# Mutations in a minibinder against NirD

The target is the nitrite reductase small subunit NirD from Actinomycetota.

Target sequence: MIEVCAVDDVPLGEGRAATVAQRRIAIFHADSGWYALEDGCPHLGGPLSDGILADHCVVCPLHDRRFDLASGEALTDGEGVTAHRVEVRGDRVCVELAPARALASAA

Starting binder sequence: GPSPEALRLIERFLRYLDGGNYDKAFEVIKELLENAEDNGPVKLFRRNYKFAKKHLSREMLKELKKLYFEKKDKFDRQ

Backbone model:
Amino acid sequence: MIEVCAVDDVPLGEGRAATVAQRRIAIFHADSGWYALEDGCPHLGGPLSDGILADHCVVCPLHDRRFDLASGEALTDGEGVTAHRVEVRGDRVCVELAPARALASAA
Amino acid sequence: GPSPEALRLIERFLRYLDGGNYDKAFEVIKELLENAEDNGPVKLFRRNYKFAKKHLSREMLKELKKLYFEKKDKFDRQ
């Protein structure tokens, strides 16, 4: 697990971008808990950290695609994004990065 | 494309946003969303969400997000 930020850095209902081990990720503070996704939308690279957050999904700021916060699956047509594990330790947000699945799609 | 009335409201939104009148800007976008007959206002809100997130109260943002998702869901089914 890698420490990323303070809990207070990500207000409820918002997302925040962070770079962890040279990967850009999006941290989300939803009503149901904390989530982390790869920040770049696979089709246009839009930063999901700037997306519109609901309790279970985020909408890409560049297009209308939705991604499940827990799994990273596309809730609309198209490819999903990598989801990372999040753990809050005291007042710190920590992330365990999943293996990079985007190497082929980024080409 | 958008009606002439919708275009006038969009122009007003952009002027308020550029002038730093965020409460007024997002009051206009709320009207655009409430009266939306296509996904134009939905896309406009999404594209400017970062300014809403940065400058609006949590309560106002929550209200706009609820309206946004209601309209998005409506137009995604068409």
């Amino acid at each position: 697990m890698i420490e990323v930020c303070a809990v207070d850095d990500v207000p409820l209902g918002e997302g925040r971008a962070a770079t962890v081990a040279q990967r850009r990720i999006a941290i989300f503070h939803a009503d149901s808990g904390w989530y982390a996704l790869e920040d770049g939308c696979p089709h246009l690279g839009g930063p999901l950290s700037d997306g519109i957050l609901a309790d279970h999904c985020v909408v890409c700021p560049l297009h209308d695609r939705r991604f499940d916060l827990a799994s990273g699956e596309a809730l609309t047509d198209g490819e999903g994004v990598t989801a990372h594990r999040v753990e809050v330790r005291g007042d710190r947000v920590c992330v365990e990065l999943a293996p990079a699945r985007a190497l082929a799609s980024a080409a | 494309g958008p009606s002439p009335e919708a275009l006038r409201l969009i122009e007003r939104f952009l002027r308020y946003l550029d002038g730093g009148n965020y409460d007024k800007a997002f009051e206009v976008i709320k009207e655009l969303l409430e009266n939306a007959e296509d996904n134009g206002p939905v896309k406009l809100f999404r594209r400017n969400y970062k300014f809403a997130k940065k400058h609006l109260s949590r309560e106002m943002l929550k209200e706009l997000k609820k309206l946004y998702f209601e309209k998005k869901d409506k137009f995604d089914r068409q």

All structures and binding outcomes here come from computation rather than measurement.

## 1. K65→R and F69→W

After K65→R and F69→W, both in binder helix 4, the predicted affinity is higher than that of the starting baseline. F69 rests against target I52, A54 and V59. The larger W69 keeps these, extends to L53, C57 and R66, and hydrogen-bonds to the L53 backbone, which a phenyl ring cannot do. R65 gives up the lysine's bond to that backbone, keeps the one to target G13, and adds a salt bridge with target E14.

Binder K53 also pairs with target D50, while binder K72 loses its hold on target V59 and the D64 backbone. Either mutation could account for the gain, and both enter the baseline.

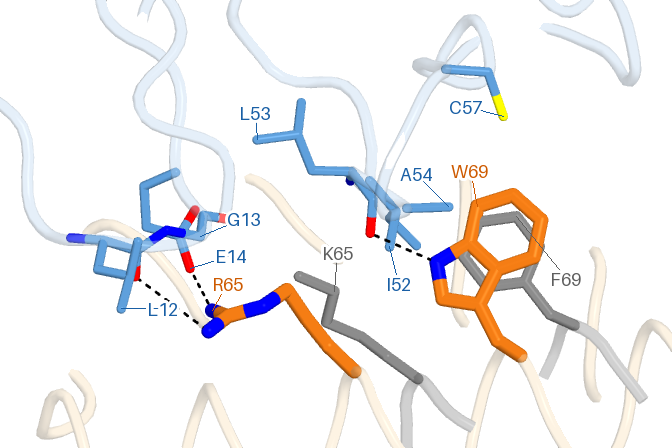
K65→R and F69→W near target G13, E14, I52, L53 and C57, with old side chains in gray, new ones in orange and target residues in blue. Only one of the repeated predictions is pictured each time, with dashes for its possible hydrogen bonds; the text counts only contacts that most of the models share.

## 2. R46→V and Y49→L

There is reason to expect that R46→V with Y49→L, in helix 3, makes binding much weaker. The variant cannot be placed reliably on the target. In the baseline, R46 lies along target I52, V59, P61 and H63 and hydrogen-bonds to the backbone of C60, P61 and L62. Y49 covers target I52 and E14 and hydrogen-bonds to the latter. Valine and leucine are shorter and nonpolar, so neither could supply those bonds. The baseline is unchanged.

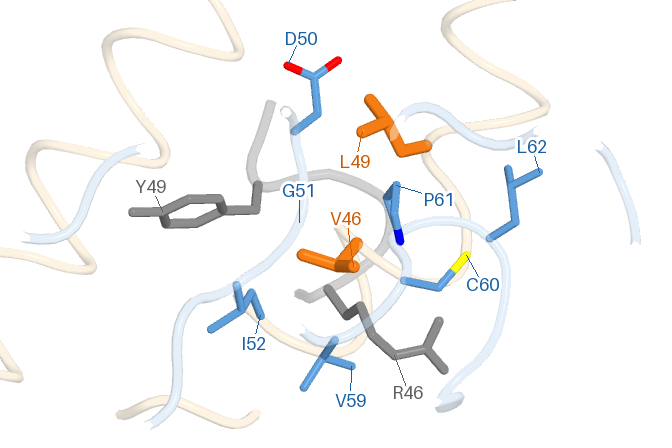
R46→V and Y49→L near target I52, V59, C60, P61 and L62.

## 3. R46→K

For R46→K, predicted binding is about steady. Lysine keeps the contacts with target I52, V59 and P61 and the backbone bonds to C60 and P61. It bonds to the H63 backbone in place of that of L62. This suggests that the site needs a long aliphatic stem with a positive, hydrogen-donating tip, which either residue provides. The baseline retains arginine.

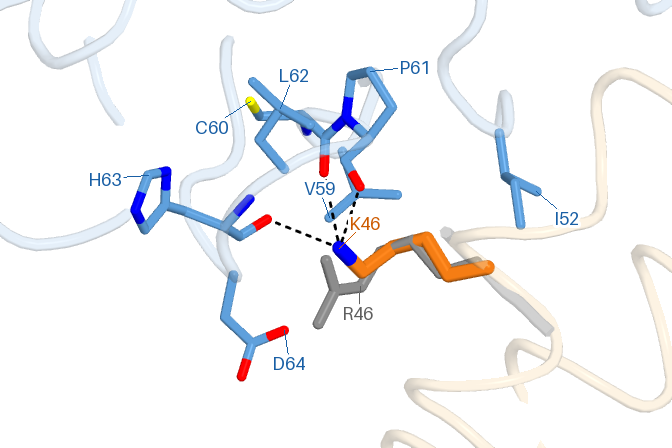
R46→K beside target I52, V59 and the C60–D64 loop.

## 4. F45→L and L61→M

After F45→L in helix 3 and L61→M in helix 4, the modelled affinity is lower. F45 sits against target I52, which the smaller leucine only grazes. L61 brushes target E14, whereas methionine makes no lasting contact. Binder R65 also slips off I52, and binder Y49 trades its packing against E14 for target G51. A new salt bridge joins binder K50 to target D50. Poorer coverage of the hydrophobic I52 is a plausible cause of the decline, though the mutations are not separated. Neither is kept.

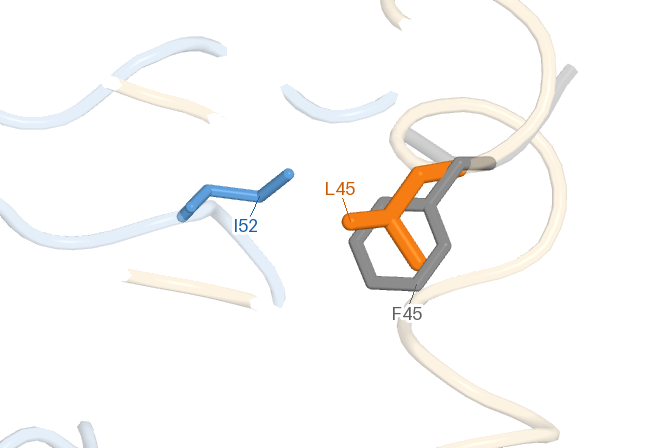
F45→L beside target I52.

## 5. F45→E, R65→H and Y68→Q

Together, F45→E, R65→H and Y68→Q are expected to make binding much weaker. No dependable complex emerges. All three original residues touch target I52, and Y68, in helix 4, also meets V59. Glutamate and glutamine put polar groups where aromatic rings covered nonpolar surface. Histidine is shorter than arginine and mostly uncharged, so it is unlikely to preserve the salt bridge with target E14. The set is discarded.

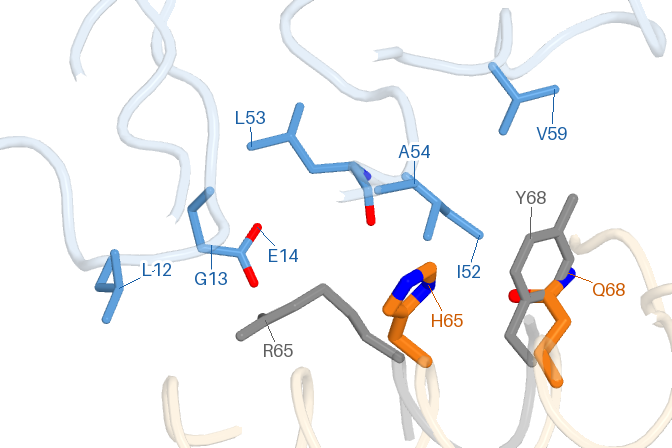
R65→H and Y68→Q near target G13, E14, I52 and V59, with the variant overlaid on the baseline pose.

## 6. Y49→F and K72→R

For Y49→F with K72→R, predicted binding is far lower. Both mutations are conservative, yet the binder's position becomes uncertain. Phenylalanine lacks the hydroxyl with which Y49 bonds to target E14. K72, in helix 4, forms a salt bridge with target D64 but lies near the positive target R66, where a bulkier cation may fit poorly. Either change could contribute, and the baseline contacts do not fully explain so large a drop. Y49 and K72 stay.

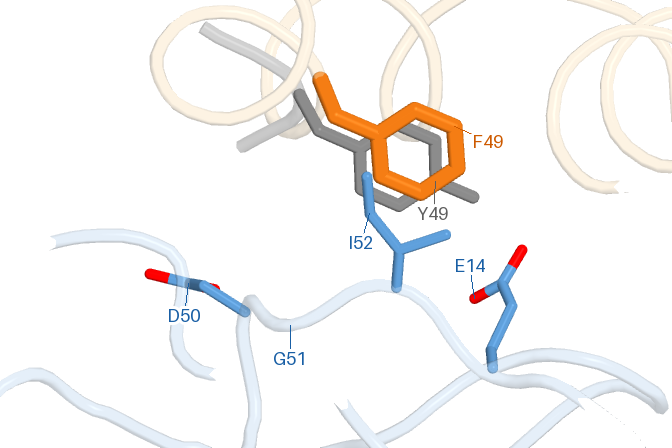
Y49→F near target E14, D50, G51 and I52.

## 7. F45→I and Y49→P

After F45→I and Y49→P, the computed affinity is much lower. The model finds no trustworthy binding arrangement. The mutations remove two aromatic rings that lie a turn apart in helix 3 and both rest on target I52. Proline also cannot bond to target E14 as tyrosine does, and it lacks the backbone NH that a helix needs, so it may distort this face. The baseline stands.

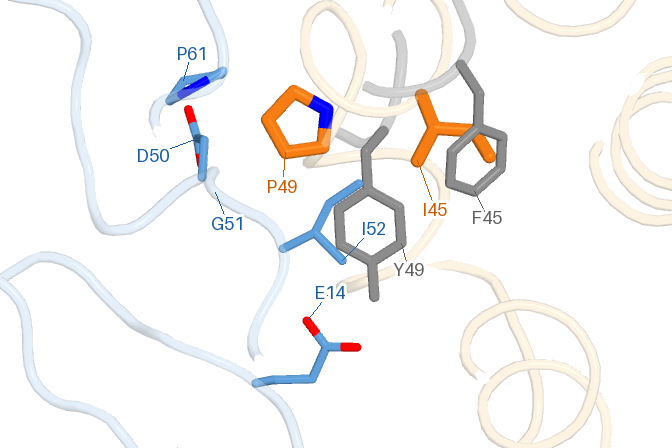
F45→I and Y49→P near target E14, I52 and P61, superimposed on the baseline pose.

## 8. R58→Q

There is reason to expect that R58→Q, in helix 4, makes binding stronger. R58 bonds to the target L12 backbone in the starting design but has no persistent partner in the current baseline. Q58 settles against target P11. A shorter, neutral side chain may suit this uncharged ring better than a long, mobile cation. The mutation is carried forward.

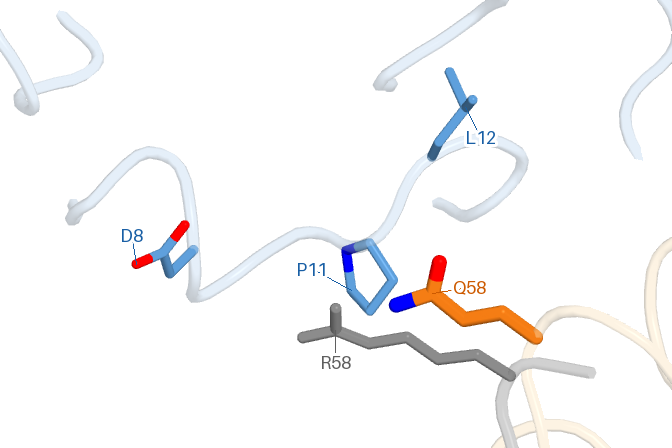
R58→Q near target D8, P11 and L12.

## 9. F45→K, Y49→A and K53→Q

For the combination of F45→K, Y49→A and K53→Q, modelled binding is far lower. No well-defined complex is obtained. In the baseline, binder K53 lies against target E14, bonds to the G15 and S49 backbones, and forms a salt bridge with D50. Glutamine can donate hydrogen bonds but lacks the charge for this acidic patch. The other mutations remove aromatic cover from target I52, so helix 3 probably loses polar and hydrophobic anchors together. None is retained.

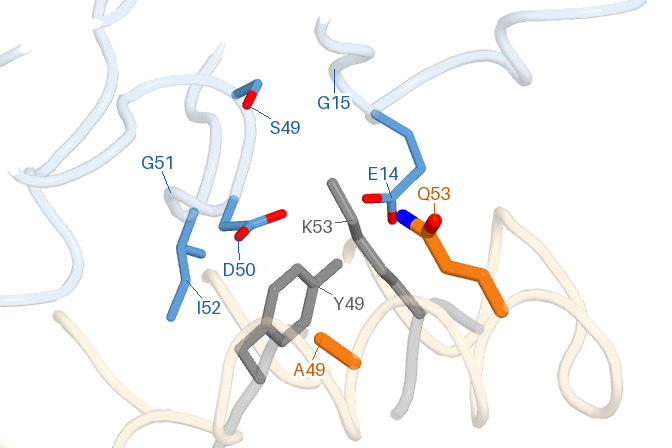
Y49→A and K53→Q near target E14, G15, S49, D50 and I52, with the variant placed on the baseline pose.

## 10. K74→Y

After K74→Y, in helix 4, the predicted affinity is higher. Neither residue makes lasting contact with the target. Elsewhere, binder R46 comes to rest against target H63, and binder K72 against target R66. The effect may be indirect, through the seating of the helices, but the contacts do not establish a cause. Y74 joins the baseline.

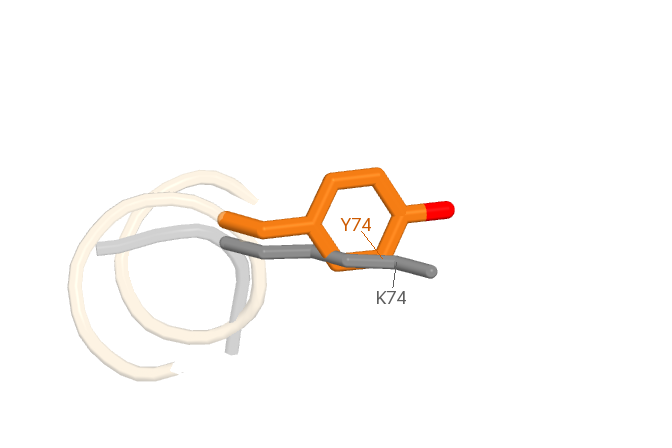
K74→Y, with no target residue near enough to be shown.

## 11. L64→A, R65→K and W69→F

The mutations L64→A, R65→K and W69→F are expected to make binding much weaker. Binder position 64 stays clear of the interface, while the other two return to their starting residues. K65 regains its bond to the target L53 backbone but has no salt bridge with E14. F69 loses target C57 and R66 and the hydrogen bond to L53.

Binder Y49 also lets go of target E14, and binder R46 leaves V59 while gaining a salt bridge with target D64. The result supports the value of R65 and W69 as a pair, although the alanine could also have destabilized helix 4. The baseline is kept.

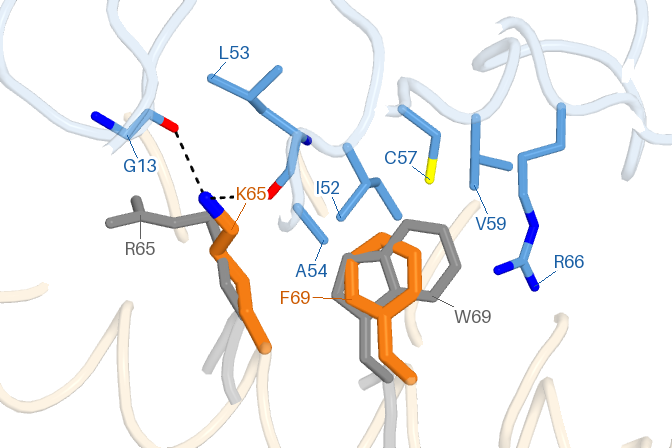
R65→K and W69→F near target G13, I52, L53, C57 and R66.

## 12. R46→W and W69→M

For R46→W with W69→M, computed binding is far lower. The variant has no credible placement. Tryptophan at 46 is rigid and neutral, unlike the arginine that follows target I52, V59, P61 and H63 and bonds to the C60 backbone. Methionine at 69 remains hydrophobic but offers neither the broad ring nor the NH that bonds to target L53. Both helices probably lose an anchor, and neither mutation is adopted.

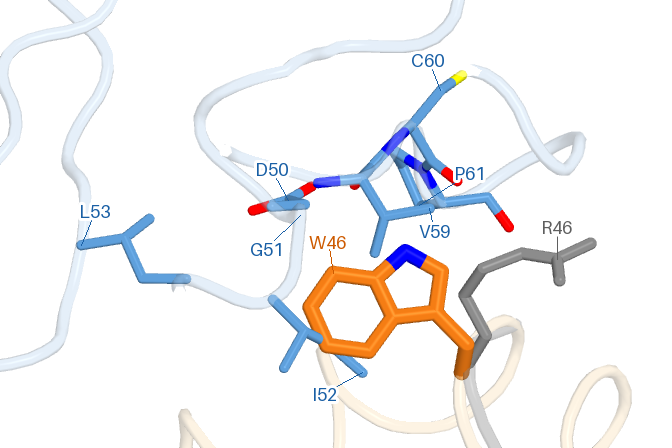
R46→W near target I52, V59, C60 and P61, overlaid on the baseline pose.

## 13. F45→N, R46→D and R47→Y

After F45→N, R46→D and R47→Y, the predicted affinity is much lower. The binding mode is left unresolved. In the baseline, binder R46 and R47 hydrogen-bond to the backbone of target C60 and L62, respectively. Aspartate is short and cannot donate such a bond, and it brings negative charge toward a loop that includes target D64. Tyrosine removes the neighbouring positive charge, and asparagine is poor cover for target I52. All three are dropped.

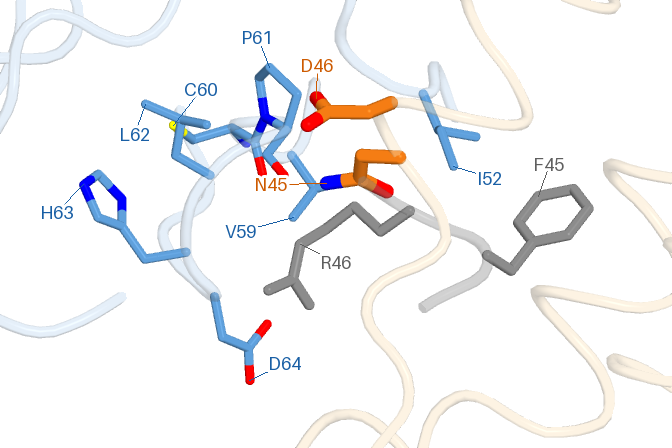
F45→N and R46→D near target I52 and the C60–D64 loop, superimposed on the baseline pose.

## 14. N21→K, K50→P and W69→F

There is reason to expect that N21→K, K50→P and W69→F together make binding weaker. Position 21 lies in a binder loop with no sustained target contact. P50 still touches target D50, as lysine does, but may strain helix 3. F69 keeps most of the tryptophan's neighbours, yet again loses target C57 and the L53 hydrogen bond. Binder R46 and Y68 also lose contact with target V59. This fits a preference for tryptophan at 69 without isolating it, and the baseline is unchanged.

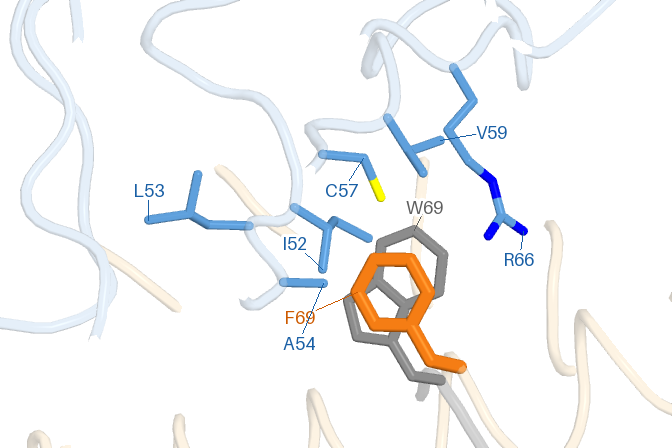
W69→F near target I52, L53, A54, C57, V59 and R66.

## 15. K43→G, K54→R and R77→A

For K43→G and K54→R in helix 3, with R77→A in helix 4, predicted binding is higher. None of these positions engages the target consistently, before or after. The one change at the interface is that binder K72 no longer presses against target R66. Easing this meeting of positive side chains could help, but that contact appeared with the gain in design 10, so the improvement remains unexplained. All three mutations enter the baseline.

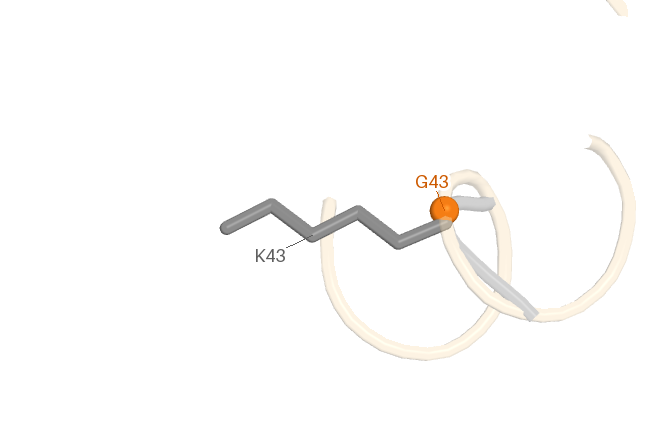
K43→G, with no target residue close enough to appear.

## 16. L61→K

After L61→K, in helix 4, the modelled affinity is lower. Leucine only skims target E14, whereas lysine lies against it and forms a salt bridge, so the contacts alone do not account for the decline. E14 already engages binder Y49, K53 and R65, and another cation may add little while crowding like charges. Leucine may also support the binder's own fold. L61 is retained.

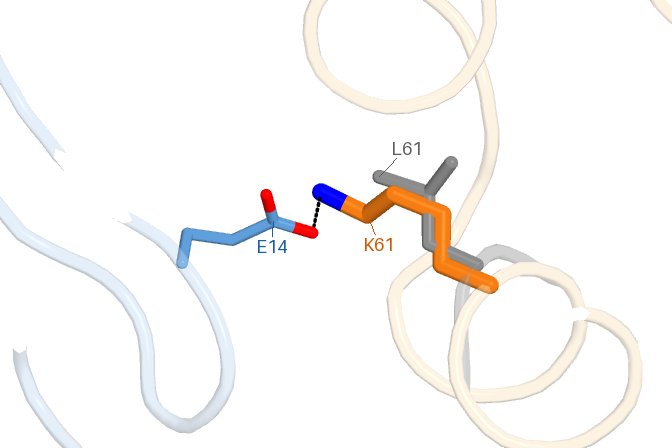
L61→K beside target E14.

## The resulting binder

Design 15 is the best overall, with a confidently modelled interface and far stronger predicted binding than the start. It carries K43→G, K54→R, R58→Q, K65→R, F69→W, K74→Y and R77→A.

Final binder sequence: GPSPEALRLIERFLRYLDGGNYDKAFEVIKELLENAEDNGPVGLFRRNYKFAKRHLSQEMLKELRKLYWEKKDYFDAQ

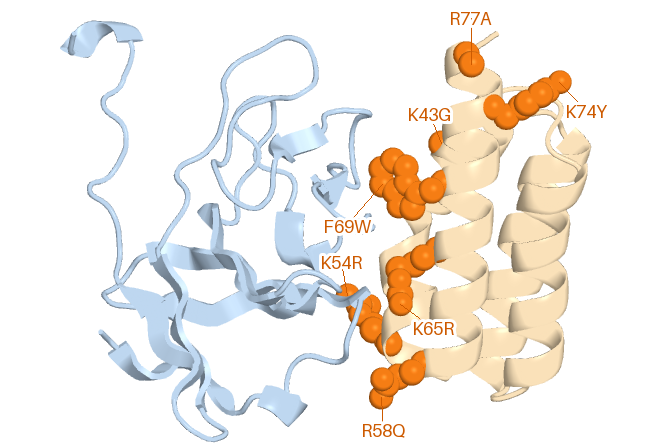
The final complex, with the target in pale blue, the binder in pale orange and side chains that differ from the start as orange spheres.

## What the target favors

The predictions favor aromatic cover over target I52 and V59. Binder F45, Y49, Y68 and W69 supply it, and W69 also reaches target C57 and bonds to the L53 backbone. Around this patch they favor long, positive binder side chains: arginine or lysine at 46 for the backbone around target C60 and P61, K53 for target D50, and R65 for target E14, which also accepts a bond from Y49. At the edges, binder K72 and D76 pair with target D64 and R66, respectively, and neutral Q58 suits target P11.

The predictions disfavor smaller or polar replacements for the aromatic residues, loss of positive charge at 46, 53 or 65, and proline in helix 3, although these changes occur only in combinations. Lysine at 61 is disfavored by itself, despite its added salt bridge. Positions outside the interface, such as 74, can also improve predicted binding, for reasons the contacts leave open.